# Fitting a helical minibinder to holo-[acyl-carrier-protein] synthase

A β-sheet is an awkward surface for helices to grip. On bacterial holo-[acyl-carrier-protein] synthase, the site mixes nonpolar side chains with hydroxyl groups and charges, so a binder must cover the greasy parts without stranding polar groups away from water.

Target sequence: MIFGIGADIVAVERFKKLKDKEEFLAQFLSSDELSHAPKINRDLFYASLFAVKESVLKALGCGLSRGSYWHDIRVTKDIRVSFSGRLLEMLPAGGGHSIHASVSEAGEFAVAYVIIENINK

Starting binder, 65 residues: MEERLRKSLEGLSPEDQETLFPAFMNILKSLGKTGKKIGANASDVVERVFRLLQDEIEKVKAERN

Structure prediction before any mutation:
């Protein structure tokens, strides 16, 4: 059963123009996630993770409170998504879940989707 | 779905269309594979994600005046 879906497009220029970039990045990325940033095209990497996390929050219906949940979403280098903390409470009790996420990067954009599936056992 | 994507990108600059088109085609390919894993109602889920992506394209158009 599909719990939720989300999609997002993020323009890399949003990150190129940030005045307090390091502070903003720390608000939505963990130090581990930041350590994966490449030496070249770092802003595209940041845009990609932002797009994935936005898509997760949209799939969970967290739009108004999204700032409180960014660090509860963990994204690996291979774009595997997991939840911790309060986000786990938003899923129905008594079942597992499966998260399908994908991102594609092209030039000045990152495009992502997320599908959250409840698995009944 | 390719034709629908090209139509959705109309209104963006030719450069933005050329940039976004291959990214979206990769996303749609991934979505198709995910649909096969989900099984039942896969085509409905794929369509719902595609429509969300179209909504995101419209937001990009609005930002790109």

The binder meets the target with helices 2 and 3. Each design below is compared with the template, the best design up to that point. All the complexes are models, and the binding outcomes are predictions drawn from them rather than measurements.

## V45I and L52F

What happens when two side chains on helix 3 grow? Predicted affinity decreases. The binder's Val45 rests against target Ile2 and Ile115, whereas Ile45 only grazes Ile115. Phe52 keeps leucine's contacts with target Ile5 and Gly6. Looser packing at position 45 may contribute, but neither edit is tested alone.

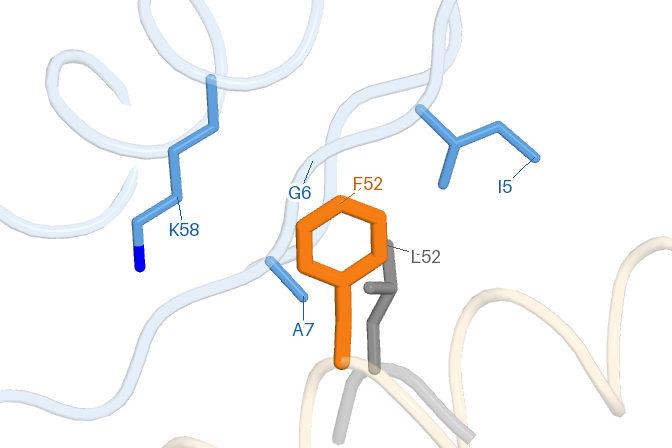
L52F, with the old side chain gray, the new one orange, and target Ile5, Gly6, Ala7 and Lys58 blue. These views use one predicted model apiece and draw its polar contacts as dashes; the text counts only contacts that most of the models share.

## L52Y

How does tyrosine fare at position 52? This edit is expected to hurt. The ring reaches target Ala7 and Lys58 and stays over Gly6, but gives up Ile5. Leucine's aliphatic contact there may be worth more than the extra reach.

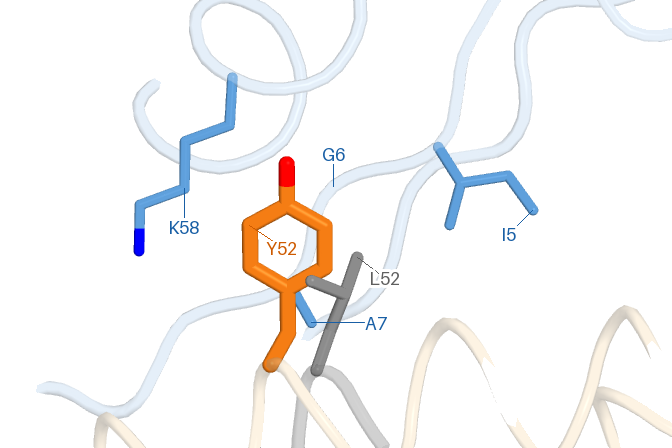
L52Y beside target Ile5, Gly6, Ala7 and Lys58.

## L52W and R64F

What do two aromatic rings on helix 3 bring? Predicted binding is greatly reduced. In the template, Leu52 covers target Ile5 and Gly6, and Arg64 forms a salt bridge with target Glu13. Phenylalanine cannot make that bridge and tryptophan may be too bulky, but the modelled complex is too uncertain to show either effect.

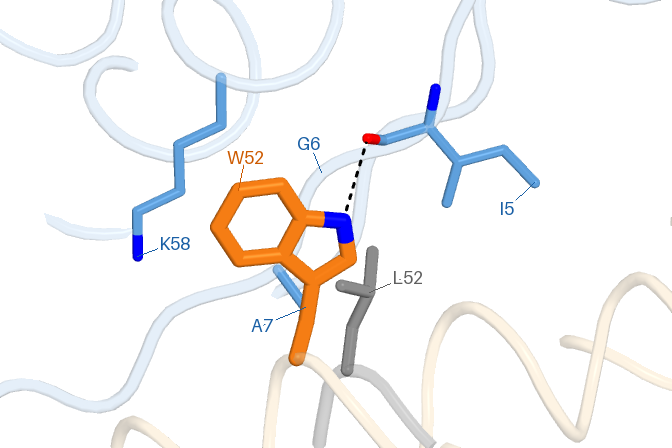
L52W with target Ile5, Gly6, Ala7 and Lys58.

## I38V

Does one carbon matter at position 38 on helix 2? The design is predicted to bind far more weakly. The binder's Ile38 touches target Ile2 and Ile115, while Val38 instead meets the polar His100 and Glu117. Isoleucine's extra length probably holds the helix against the nonpolar patch.

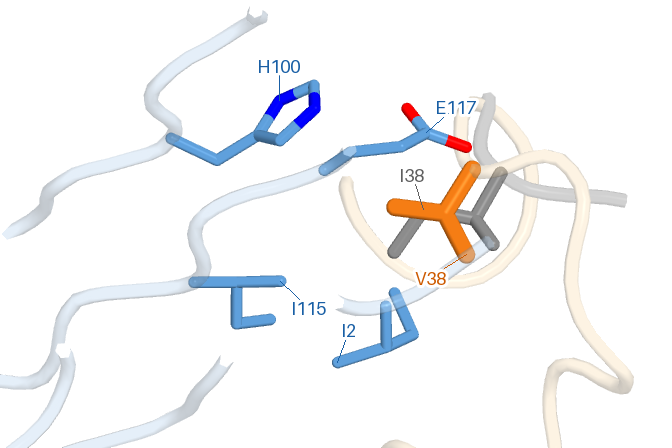
I38V among target Ile2, His100, Ile115 and Glu117.

## V60I

What about adding a carbon late in helix 3? V60I is predicted to be harmful. The binder's Val60 spans target Ile9 and Phe109, but Ile60 retains only Ile9. Both side chains are nonpolar, so shape is the likely difference.

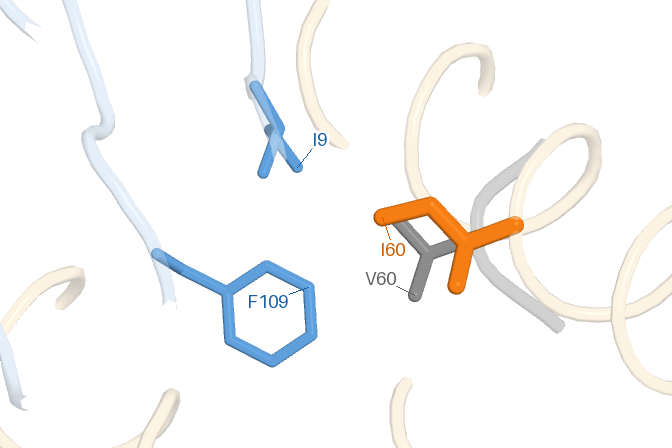
V60I next to target Ile9 and Phe109.

## A23G and I38V

What follows from trimming helix 2 in two places? Predicted affinity decreases sharply. Gly23 preserves alanine's backbone hydrogen bond to target Ser104, while Val38 keeps target Ile2 but loses Ile115. Given its effect alone, I38V could account for the result, though glycine may also loosen the helix.

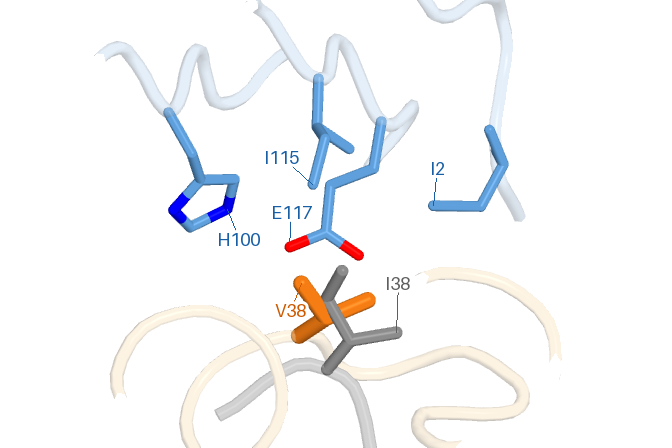
I38V with target Ile2, His100, Ile115 and Glu117.

## L52K

How does position 52 respond to a positive charge? Predicted binding is reduced. Lysine still touches target Ile5 but loses Gly6. A flexible, charged chain probably covers this stretch of strand less well than branched leucine.

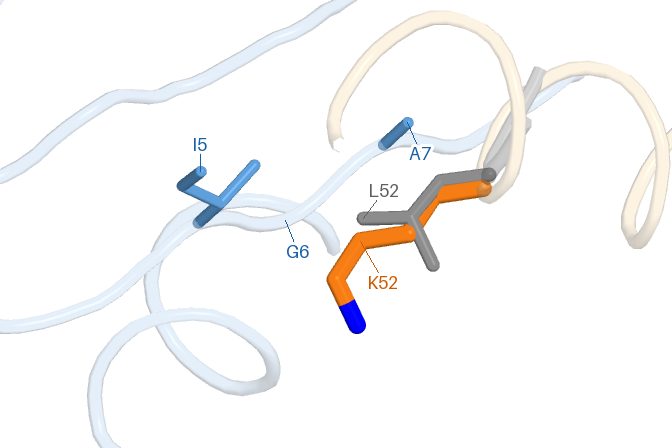
L52K near target Ile5, Gly6 and Ala7.

## S30Y and L31W

What if neighbouring residues in helix 2 both become aromatic? The pair is expected to hurt badly. The template's Ser30 hydrogen-bonds to target Ser102 and Tyr113, and its Leu31 leans on Tyr113. Large rings may crowd this spot, although the design cannot be placed reliably enough to tell.

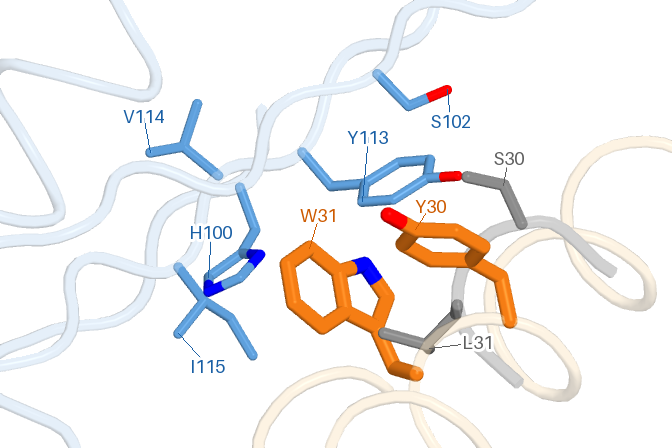
S30Y and L31W around target His100, Ser102, Tyr113 and Ile115.

## S30I and E56N

What comes of removing a hydroxyl from helix 2 and a charge from helix 3? This design is predicted to bind more weakly. Ile30 touches target Tyr113 but lacks serine's hydrogen bonds. Asn56 stays against target Asp8 and Ile9, escaping glutamate's repulsion from Asp8 while forfeiting its salt bridge to target Lys58. The lost polar pairings may outweigh that relief.

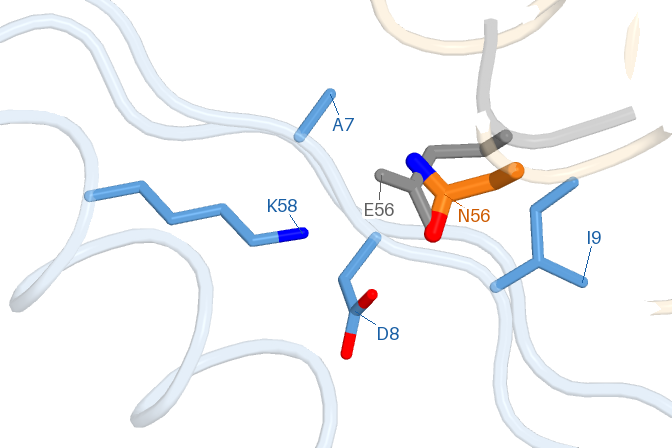
E56N beside target Ala7, Asp8, Ile9 and Lys58.

## L20V

How does valine compare with leucine early in helix 2? Predicted affinity decreases. Either residue touches target Phe109, but with valine the binder's Asp16 loses contact with that ring. The shorter, β-branched side chain may change how the helix sits.

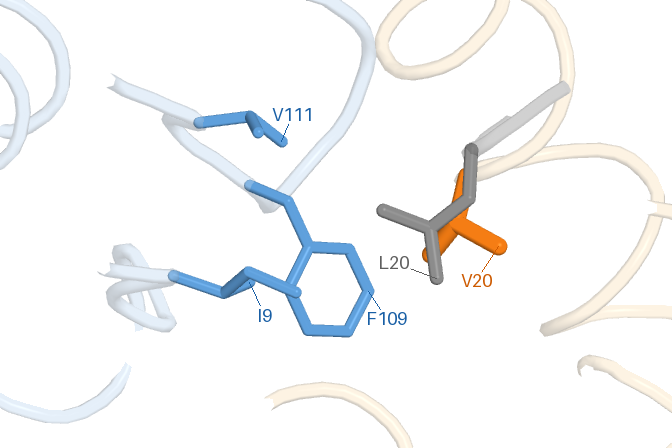
L20V with target Ile9, Phe109 and Val111.

## L52I and L53K

What happens when adjacent leucines in helix 3 are replaced? The combination is predicted to be very harmful. In the template they lie along target Ile5, Gly6 and Ala7. Burying lysine's charge there could be costly, but no trustworthy placement is available to confirm it.

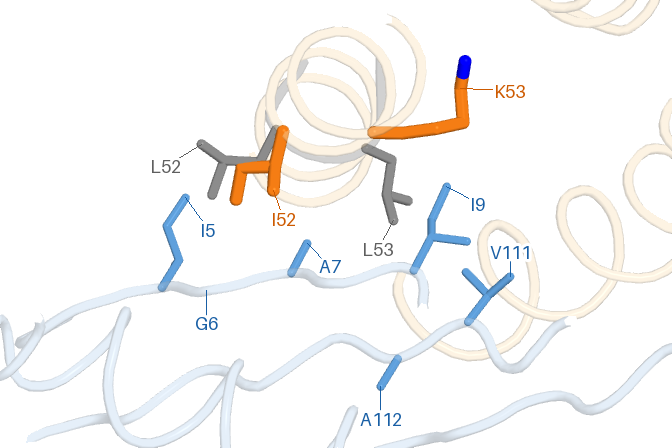
L52I and L53K, laid onto the template's pose, near target Ile5, Gly6, Ala7, Ile9 and Val111.

## R48E

What does reversing a charge on helix 3 do? Predicted binding is improved, and this design becomes the template. Glu48 lies against target Ile5 just as arginine does, and no new contact appears, so the contacts do not explain the gain.

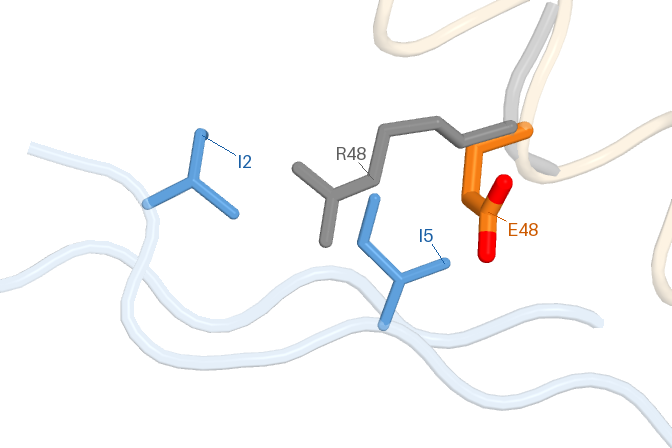
R48E beside target Ile2 and Ile5.

## A23L and L31A

What if an alanine and a leucine trade places on helix 2? The design is predicted to bind more tightly, and both edits join Glu48 in the template.

Ala23 offers only a backbone hydrogen bond to target Ser104, whereas Leu23 spreads across Ser104, Glu105, Ala106, Phe109 and Val111. Ala31 still touches target Tyr113, though its backbone hydrogen bond is gone. Leucine plausibly fills unused space at position 23, but the two edits' contributions cannot be separated.

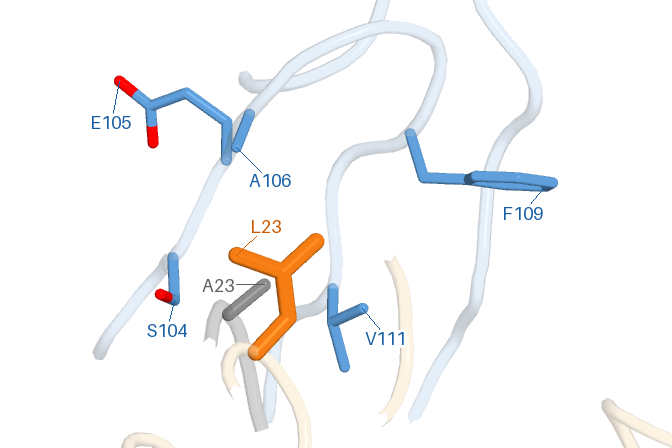
A23L among target Ser104, Glu105, Ala106, Phe109 and Val111.

## L23K and F24K

How do two lysines fare side by side on helix 2? Predicted affinity decreases steeply. Lys23 covers much of leucine's footprint and hydrogen-bonds to the backbone of target Ala106. Lys24 finds no lasting partner, whereas Phe24 covers target Ile9 and Val111. Stripping water from charges beside this nonpolar patch probably costs more than a hydrogen bond repays.

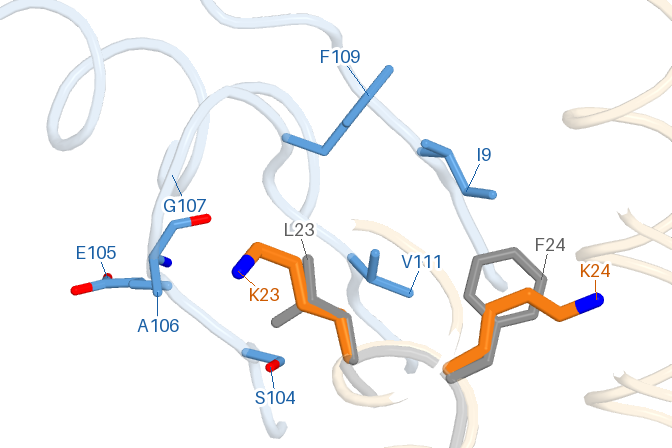
L23K and F24K with target Ile9, Ser104, Ala106, Phe109 and Val111.

## N26E and V45F

What do an acid on helix 2 and a ring on helix 3 contribute? Together they are expected to hurt. The template's Asn26 and Val45 only brush the target. Glu26 now hydrogen-bonds to target Ser104, and Phe45 reaches target Ile2, Ile5 and Ile115, although the binder's Thr34 loses Ile115. These changes are mostly gains and do not readily explain the outcome.

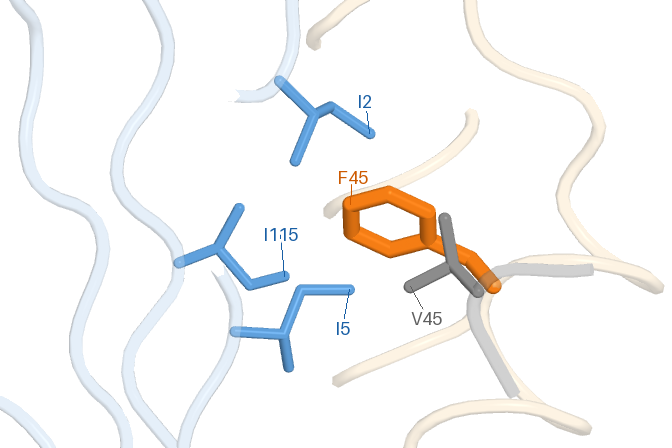
V45F near target Ile2, Ile5 and Ile115.

## S30Y and T34M

What if two small polar residues on helix 2 are enlarged? Predicted binding is reduced. Tyr30 lies against target Ser102 and Tyr113, and Met34 keeps threonine's contacts with target His100 and Ile115. However, both positions lose their hydrogen bonds to the target, which suggests that contact alone is a poor substitute here.

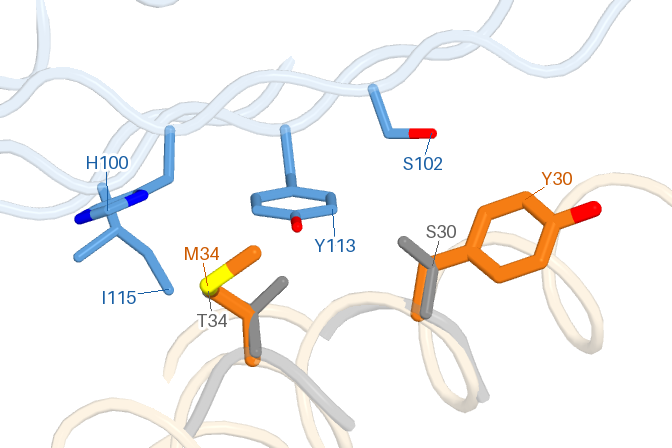
S30Y and T34M beside target His100, Ser102, Tyr113 and Ile115.

## L23A and I27V

And if two nonpolar residues on that helix shrink? The design is predicted to bind much more weakly. Ala23 merely skims the surface that leucine covers. Val27 keeps target Val111 and Tyr113 but loses isoleucine's hold on Ser102, Val103 and Ser104. Together the edits probably leave a gap over the sheet.

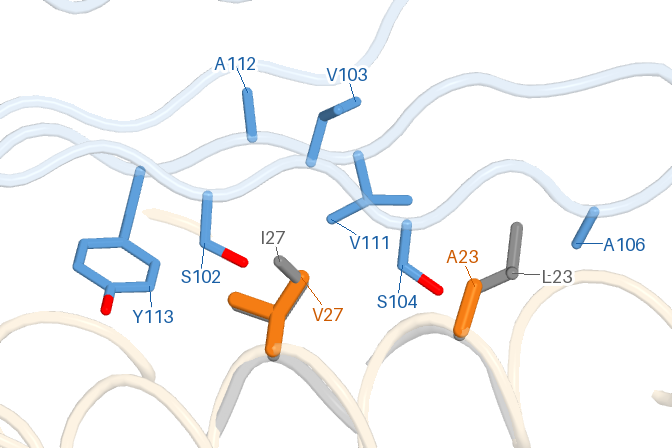
L23A and I27V with target Ser102, Val103, Ser104, Ala106, Val111 and Tyr113.

## F24V and E48R

What results from a smaller residue on helix 2 and arginine's return to helix 3? Predicted affinity increases, and both edits are kept. Val24 retains target Val111 but releases Ile9, which the binder's Leu53 now touches. Arg48, like glutamate, rests on target Ile5. Since the opposite edit at position 48 is expected to help in the starting design, repacking around Val24 is a plausible cause, but F24V is never tested alone.

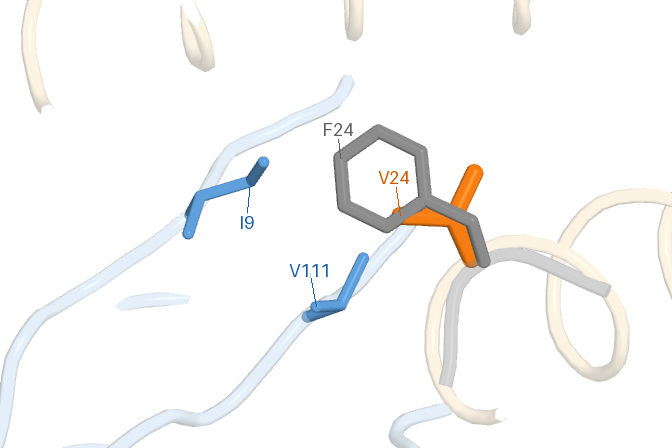
F24V next to target Ile9 and Val111.

## A23L, F24V and L31A

The best design overall carries these three edits and is predicted to bind far more tightly than the start.

Final sequence: MEERLRKSLEGLSPEDQETLFPLVMNILKSAGKTGKKIGANASDVVERVFRLLQDEIEKVKAERN

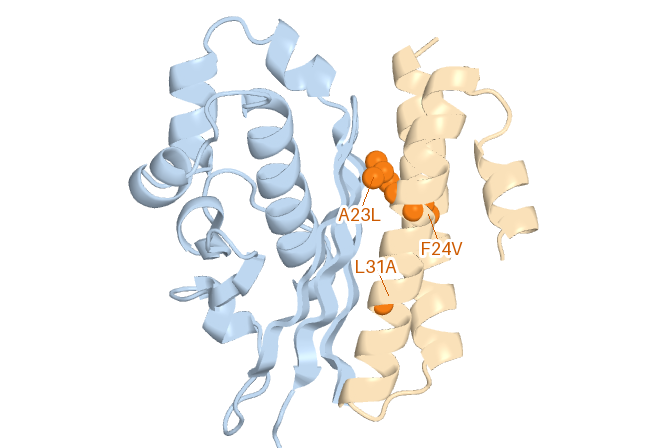
The whole final complex, with the target pale blue, the binder pale orange, and the side chains changed by A23L, F24V and L31A as orange spheres.

## What this target wants from a binder

The predictions favor closely fitted aliphatic side chains along the sheet. On helix 2, Leu23 and Ile27 cover the region around target Ser104 and Val111, Leu20 meets target Phe109, and position 38 strongly prefers isoleucine to valine. On helix 3, Leu52, Leu53 and Val60 follow the target strand from Ile5 to Ile9. The smaller Val24 and Ala31 suit the binder in the combinations tried.

The favored designs also supply polar partners: the small hydroxyl residues Ser30 and Thr34 for target Tyr113, Glu56 for target Lys58, and Arg64 for target Glu13. The preferred charge at binder position 48 is less settled.

The predictions argue against aromatic rings or lysine at binder position 52. With less certainty, because these edits come in pairs, they also disfavor lysine at 23, 24 or 53 and extra bulk at 30, 31, 34 or 45.